# Side-chain edits in a minibinder for a prolyl 4-hydroxylase domain protein

The target is a protein from Gammaproteobacteria containing a prolyl 4-hydroxylase alpha subunit Fe(2+) 2OG dioxygenase domain.

Target sequence, possibly a single domain: MPANVKTRILFRSKHLNLYLVRYPEGHKVGPHLDMISEGRLYKLNCVLVKPKAGGEFSCEKNIFNLFGRVYLFRPDLYQHRVSKIERGSRWLLSFSLNTPGAGEPA

Starting design, an 86-residue minibinder: GPSPLYRRLERLLRAQARAAGFRGRIDRDEVRRLADAIDRGDARRAREIARDLKARRERYPSFDLEYQMANNFAAMVIDEMRRRLR

Predicted complex (target, then binder):
Amino acid sequence: MPANVKTRILFRSKHLNLYLVRYPEGHKVGPHLDMISEGRLYKLNCVLVKPKAGGEFSCEKNIFNLFGRVYLFRPDLYQHRVSKIERGSRWLLSFSLNTPGAGEPA
Amino acid sequence: GPSPLYRRLERLLRAQARAAGFRGRIDRDEVRRLADAIDRGDARRAREIARDLKARRERYPSFDLEYQMANNFAAMVIDEMRRRLR
Repeated sequence: MPANVKTRILFRSKHLNLYLVRYPEGHKVGPHLDMISEGRLYKLNCVLVKPKAGGEFSCEKNIFNLFGRVYLFRPDLYQHRVSKIERGSRWLLSFSLNTPGAGEPA
Repeated sequence: GPSPLYRRLERLLRAQARAAGFRGRIDRDEVRRLADAIDRGDARRAREIARDLKARRERYPSFDLEYQMANNFAAMVIDEMRRRLR
């Protein structure tokens, strides 16, 4: 099995987090949501190092996506995944923002 | 045998974890305690279990699948509580 995902917390607070993440060769993240109990979750991801093969992000809907390199999305609403890293590693810088007090559905 | 709610919650959580590629253990006793609290209408206890699941966020960064599955599980609990205990 491939080595573990490594995460370094660069900044962490109640509403705003910044992480540096390394995904090793062989790693895959299947379709999922980042579910939350309240508010809205936004993620801005910057791919610092793309693997030589595989490791491609996809999401049902993005707010924007610049060539898979910088993308902003609602992981709490839309399923997303990263294909298996076939060769190399994937390095990701990720900002997350949890906005409090979002309106309830009717 | 286990309750229908326990079986449903465990199945949903395992399916979500499998789809995401999570290979860690899910504590069956925790799932059972949750299902029992919801079935008996014990909203206070169900909220306590959900709070404990959310506390795992402080132990694991958001990109660890164990953290993400624990967080998703807590969200699923809240959704089920809203349907049954409102």

The site on the target combines strand residues, including T7, R12, Y19, V21, K43 and S94, with a loop stretch from K28 to E38.

All structures and outcomes here are computed, with effects judged by comparing modelled interfaces rather than by measurement. Each mutant is made from, and compared with, the working design, meaning the best so far. Edits always refer to binder residues.

## 1. F63D

Does F63D improve binding over the starting design?

Prediction: No, modelled binding declines sharply. In a binder loop, F63 rests against target strand residues Y19, V21 and S94. With aspartate, the binder cannot be placed reliably. A short, charged side chain probably cannot replace an aromatic ring on this largely nonpolar patch.

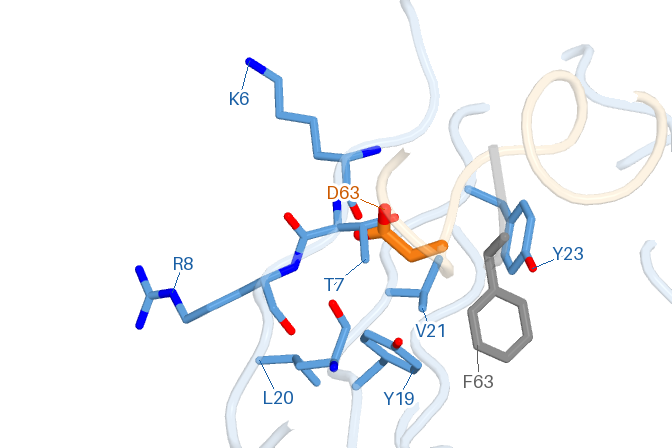
F63D overlaid on the earlier pose, with the old side chain gray, the new one orange and target residues, including T7, Y19 and V21, blue. Here and below, any dashes link polar atoms that lie close in one sampled model; the description keeps to bonds found in a majority of the models.

## 2. A19Q

Would the A19Q mutant outcompete the working design?

Prediction: No, it would plausibly lose by a wide margin. A19, in binder helix 1, only grazes target G30 and P31, yet glutamine leaves the docking uncertain. Space may be tight, since the neighboring binder A20 forms a backbone hydrogen bond with target G30.

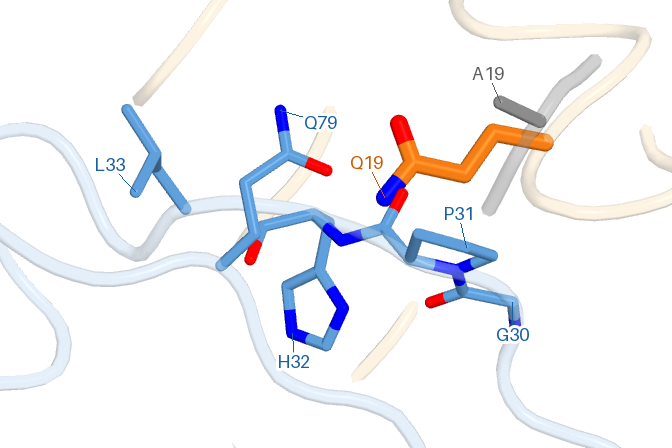
A19Q overlaid on the earlier pose, near target G30, P31 and H32.

## 3. N72F

Is N72F expected to be an improvement?

Prediction: No, a large step backward. N72, in binder helix 4, hydrogen-bonds to the backbone of target L33 and M35 and leans on M35. The mutant has no dependable placement. Phenylalanine's side chain is bulkier and cannot make those bonds, either of which could explain the loss.

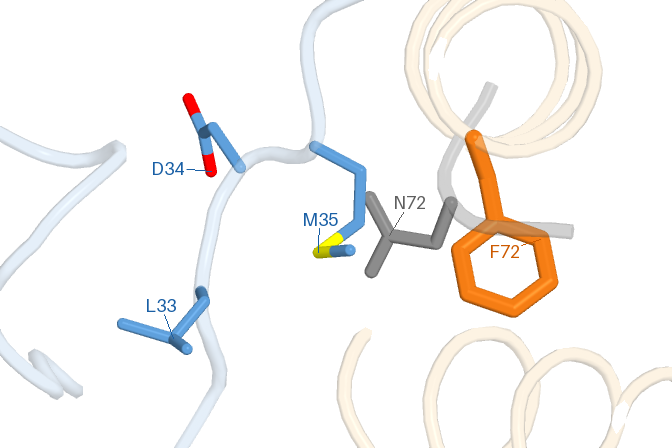
N72F beside target L33, D34 and M35.

## 4. A75G

Does A75G help or hurt?

Prediction: It hurts badly. The methyl group of A75, in binder helix 4, nestles against target M35 and I36, and no convincing complex emerges without it. Glycine removes that nonpolar contact and may also loosen the helix.

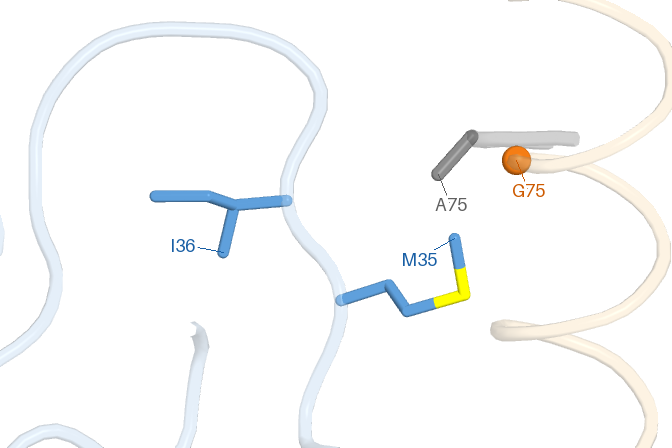
A75G overlaid on the earlier pose, with target M35 and I36.

## 5. Q68R

Does Q68R improve binding over the working design?

Prediction: Yes, modelled binding improves. Q68, in binder helix 4, touches target D34. Arginine keeps that contact, adds a salt bridge to D34 and reaches target H32. These gains apparently outweigh lying near the target's positively charged K43, though their separate shares are unclear. Q68R is carried forward.

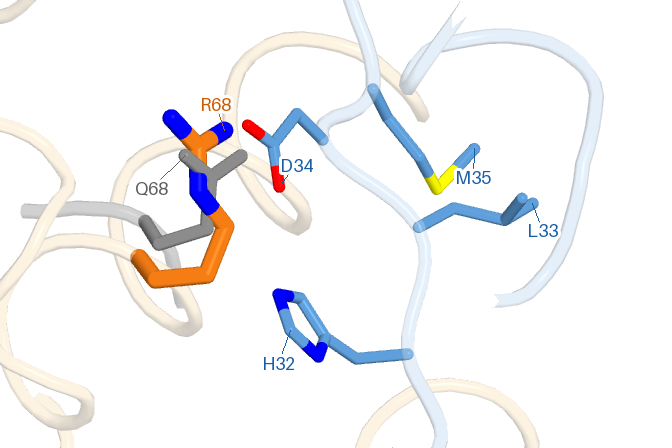
Q68R beside target H32, L33, D34 and M35.

## 6. M76D

Would the M76D mutant outcompete the working design?

Prediction: No, it would plausibly lose heavily. M76, in binder helix 4, lies against target M35, whereas the aspartate mutant finds no trustworthy fit. Burying a carboxylate against methionine probably costs hydration while returning little packing.

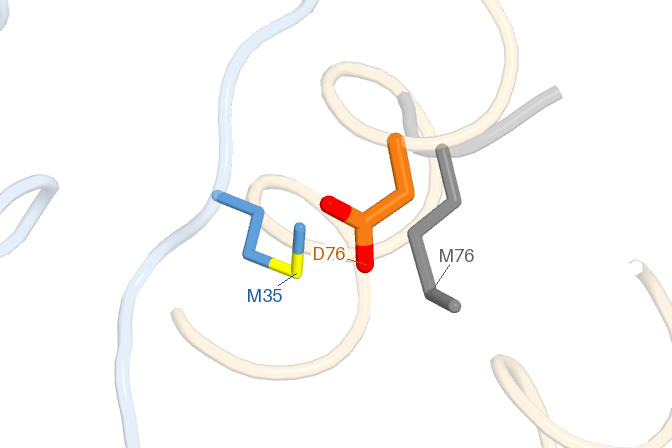
M76D overlaid on the earlier pose, with target M35.

## 7. P61A

Is P61A expected to improve on the working design?

Prediction: No, a major step backward. P61, in the same binder loop as F63, contacts target T7. With alanine, the binder's position becomes uncertain. Proline restricts its backbone, so it may shape this loop as well as supply a contact.

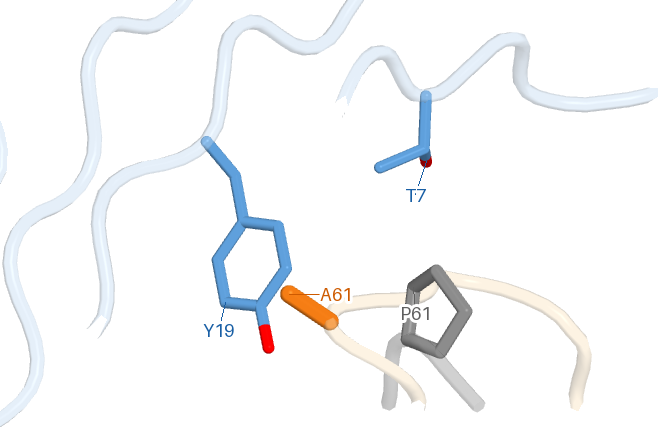
P61A overlaid on the earlier pose, with target T7 and Y19.

## 8. R59E

Does R59E help or hurt?

Prediction: It hurts greatly. R59, in binder helix 3, only brushes target R12, and the mutant yields no reliable arrangement. Glutamate might seem a natural partner for the target's arginine, so the contacts do not explain this result.

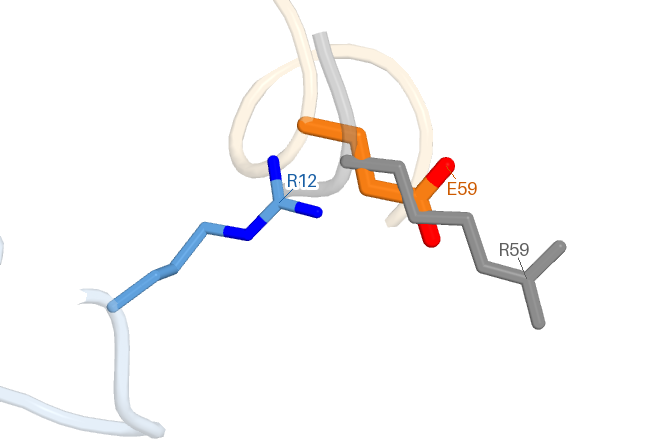
R59E overlaid on the earlier pose, with target R12.

## 9. A75E

Does the A75E version have improved binding?

Prediction: No, computed binding falls steeply. Binder A75 now sits against target M35, I36 and S37, and glutamate leaves the complex unresolved. Taken with A75G, this suggests a snug spot that rewards a methyl group but cannot accommodate a longer, charged side chain.

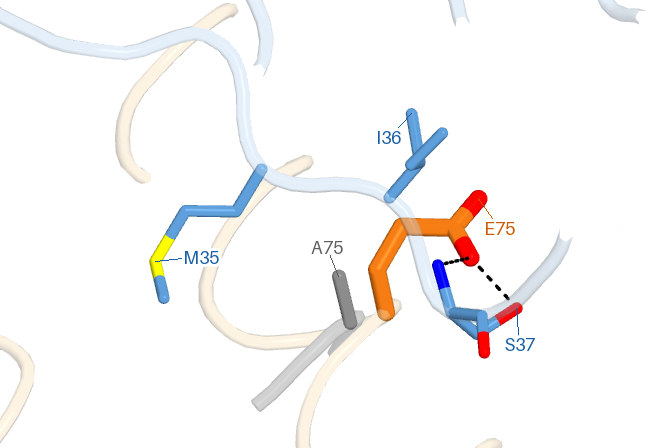
A75E beside target M35, I36 and S37.

## 10. D79R

Would the D79R mutant outcompete the working design?

Prediction: Yes, plausibly it would. D79, in binder helix 4, scarcely reaches target S37. Arginine lies against S37 and hydrogen-bonds to the backbone of target I36, while binder L65 gains contact with target V29. Better packing, removal of the negative charge or both may be responsible. D79R joins Q68R in the working design.

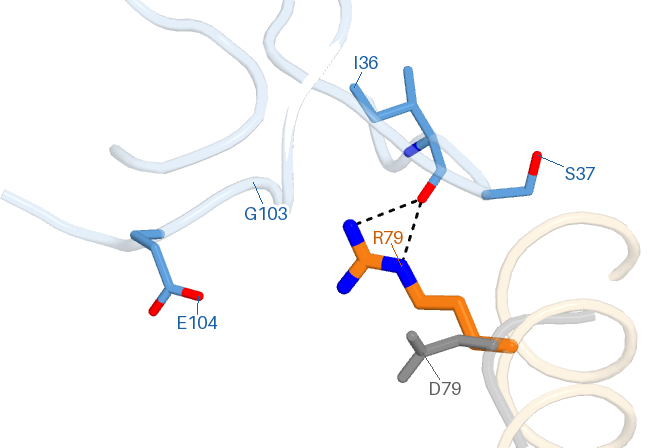
D79R with target I36, S37, G103 and E104.

## 11. R68P

Is R68P expected to be an improvement?

Prediction: No, a large setback. Binder R68 contacts target H32 and pairs with D34, but the proline mutant cannot be docked with confidence. Proline lacks the backbone hydrogen that helical bonding uses, so it probably distorts helix 4 besides giving up arginine's reach.

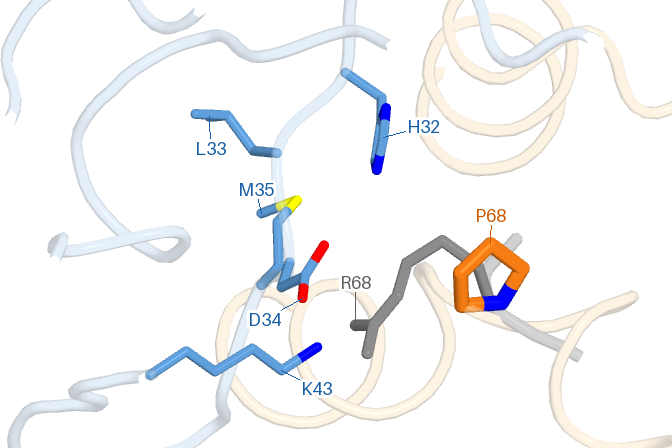
R68P overlaid on the earlier pose, near target H32, D34 and K43.

## 12. A19Y

Does A19Y help or hurt?

Prediction: It hurts severely. Binder A19 makes only glancing contact with target G30 and P31, and tyrosine gives no credible placement. Two chemically different, larger residues now fare poorly here, which points to limited room beside the target loop.

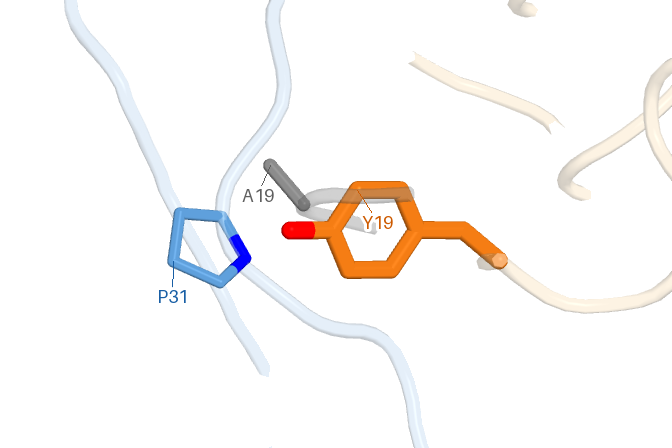
A19Y overlaid on the earlier pose, with target P31.

## 13. R79M

Does R79M improve binding over the working design?

Prediction: No, modelled binding is on a par. Methionine keeps the contact with target S37 but lacks arginine's hydrogen bond to I36, and binder L65 loses touch with target V29. Neither interaction therefore seems essential. The working design keeps R79.

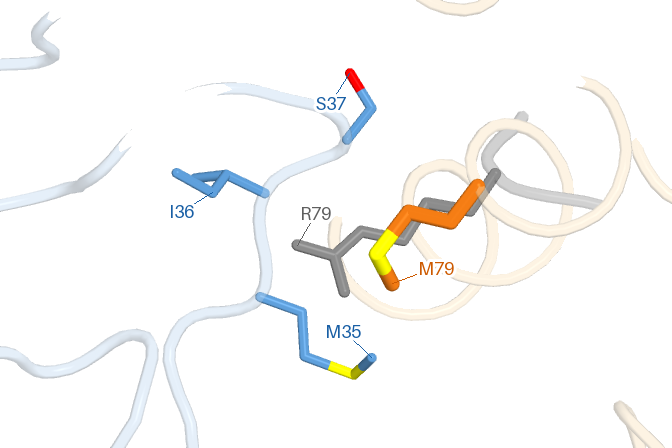
R79M beside target M35, I36 and S37.

## 14. M76I

Would the M76I mutant outcompete the working design?

Prediction: No, it would plausibly fall far behind. Isoleucine touches target M35 as methionine does, and binder P61 even gains contacts with target I9 and Y19, so the contacts do not account for the loss. Perhaps branching near the backbone fits less well than a flexible chain.

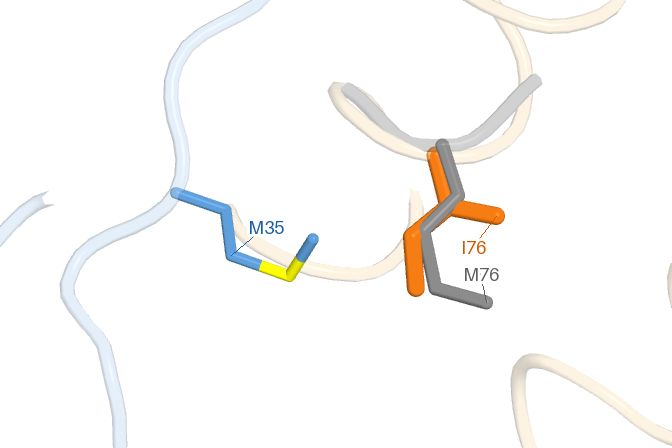
M76I beside target M35.

## 15. R79I

Is R79I expected to improve on the working design?

Prediction: No, roughly equal. Isoleucine gives up the hydrogen bond to target I36 but still meets S37. Arginine, methionine and isoleucine perform alike, suggesting that packing here matters more than positive charge. R79 stays.

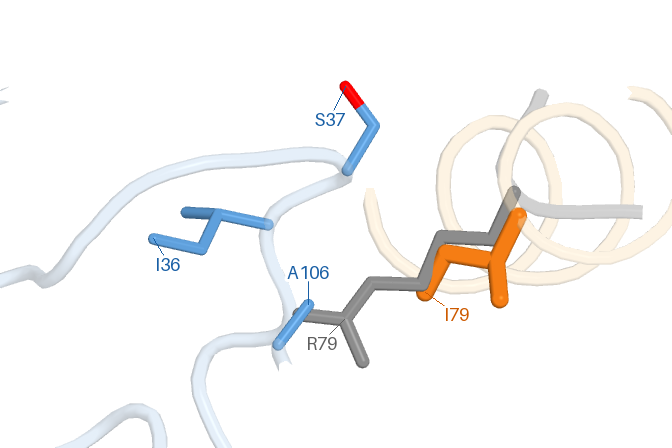
R79I with target I36, S37 and A106.

## 16. L65Y

Does L65Y help or hurt?

Prediction: It hurts a great deal. L65, in binder helix 4, rests on target V29, and so does tyrosine. That shared contact leaves the drop unexplained, although a large, rigid ring may suit the spot less well than leucine.

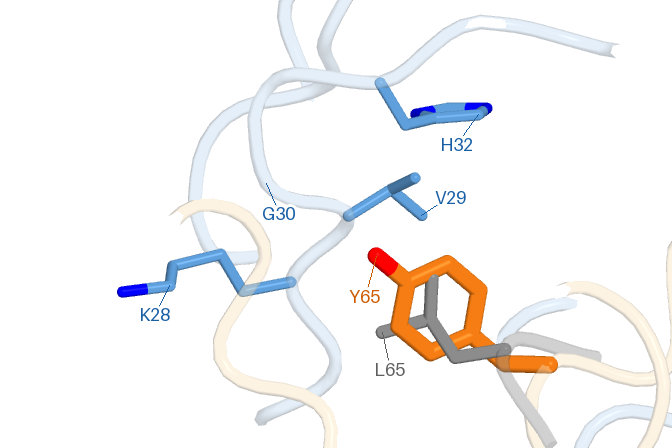
L65Y near target K28, V29, G30 and H32.

## 17. M76F

Does the M76F version have improved binding?

Prediction: No, computed binding is far weaker. Phenylalanine retains the contact with target M35, while binder A20 gains packing against target G30 and binder P61 against target Y19. These contacts offer no explanation. With aspartate and isoleucine also faring poorly, the position seems to need methionine's shape as well as its nonpolar character.

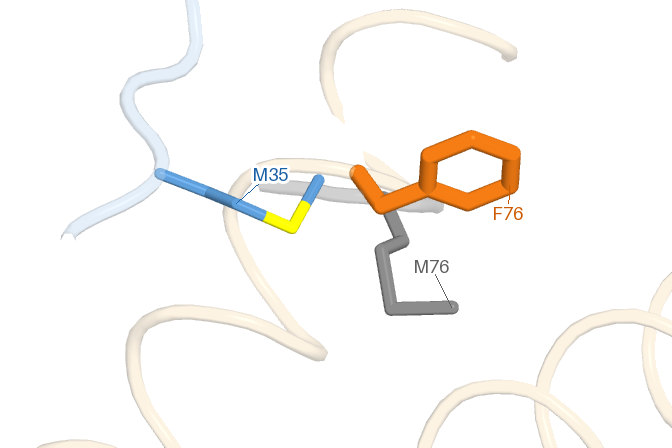
M76F beside target M35.

## 18. R68I

Would the R68I mutant outcompete the working design?

Prediction: Yes, plausibly it would. Isoleucine keeps the contact with target H32 but gives up both the packing and the salt bridge with D34. It also removes a positive charge near target K43, which binder F63 now touches. Since both arginine and isoleucine reach H32 and outrank glutamine, that contact may be the shared benefit, with isoleucine also avoiding repulsion. R68I is carried forward.

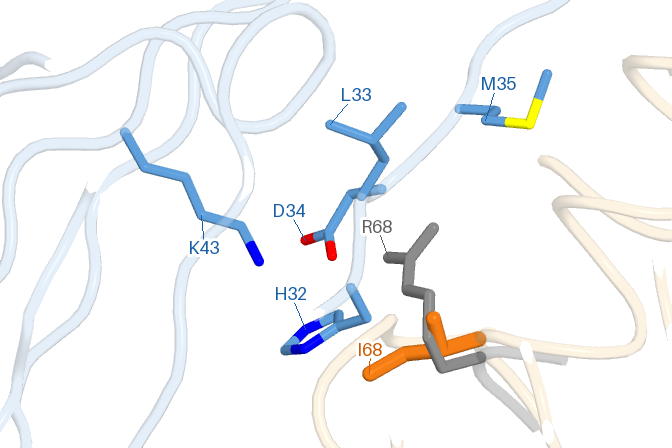
R68I near target H32, D34 and K43.

## 19. R79F

Is R79F expected to be an improvement?

Prediction: No, a long step backward. Binder R79 engages target I36 and S37, whereas phenylalanine leaves no well-defined complex. Methionine and isoleucine are tolerated without arginine's charge or hydrogen bond, so the broad, rigid ring is the likelier problem. R79 is retained.

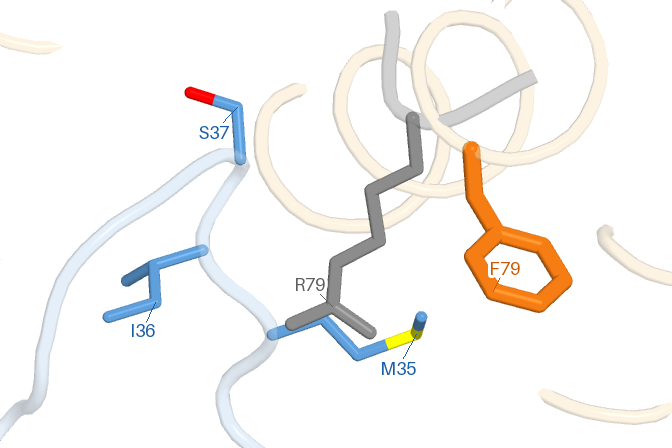
R79F overlaid on the earlier pose, with target M35, I36 and S37.

## The resulting design

The best design overall is mutant 18, which differs from the start by Q68I and D79R. It is predicted to be far better than the start, with a confidently modelled interface.

Final sequence: GPSPLYRRLERLLRAQARAAGFRGRIDRDEVRRLADAIDRGDARRAREIARDLKARRERYPSFDLEYIMANNFAAMVIREMRRRLR

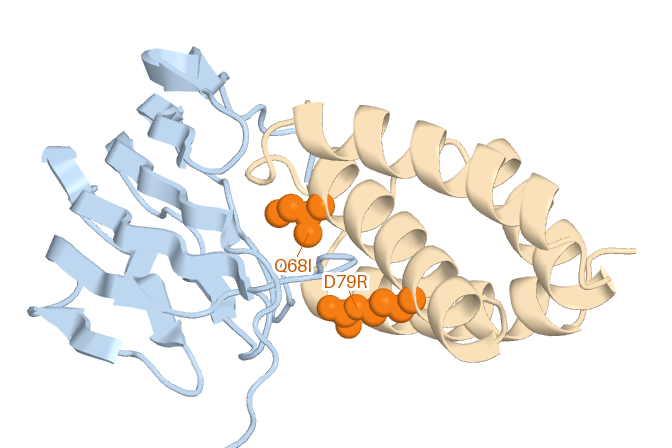
The whole final complex, with the target pale blue, the binder pale orange and the changed side chains, I68 and R79, as orange spheres.

## What this target wants from a binder

The predictions favor a helix fitted closely to the target loop. Binder N72 supplies a polar amide for the backbone of target L33 and M35, while small A75 and flexible M76 meet target M35. Aliphatic binder residues L65, I68 and I78 cover target V29, H32 and S37, respectively. At binder position 79, arginine, methionine and isoleucine serve about equally.

On the target's strands, the predictions favor the binder's rigid P61 and aromatic F63. They also favor keeping binder A19 small, beside the backbone bond from A20 to target G30, and retaining binder R59, which finally makes a backbone hydrogen bond with target R12. Binder K54 and R82 form modelled salt bridges with target E38, although no mutant tests them.

The binder edits that the predictions disfavor are acidic residues at 59, 63, 75, 76 and 79, aromatic rings at 19, 65, 72, 76 and 79, glutamine at 19, alanine at 61, isoleucine at 76, and helix-weakening proline at 68 or glycine at 75. Overall, side-chain fit appears to matter more than simply adding contacts.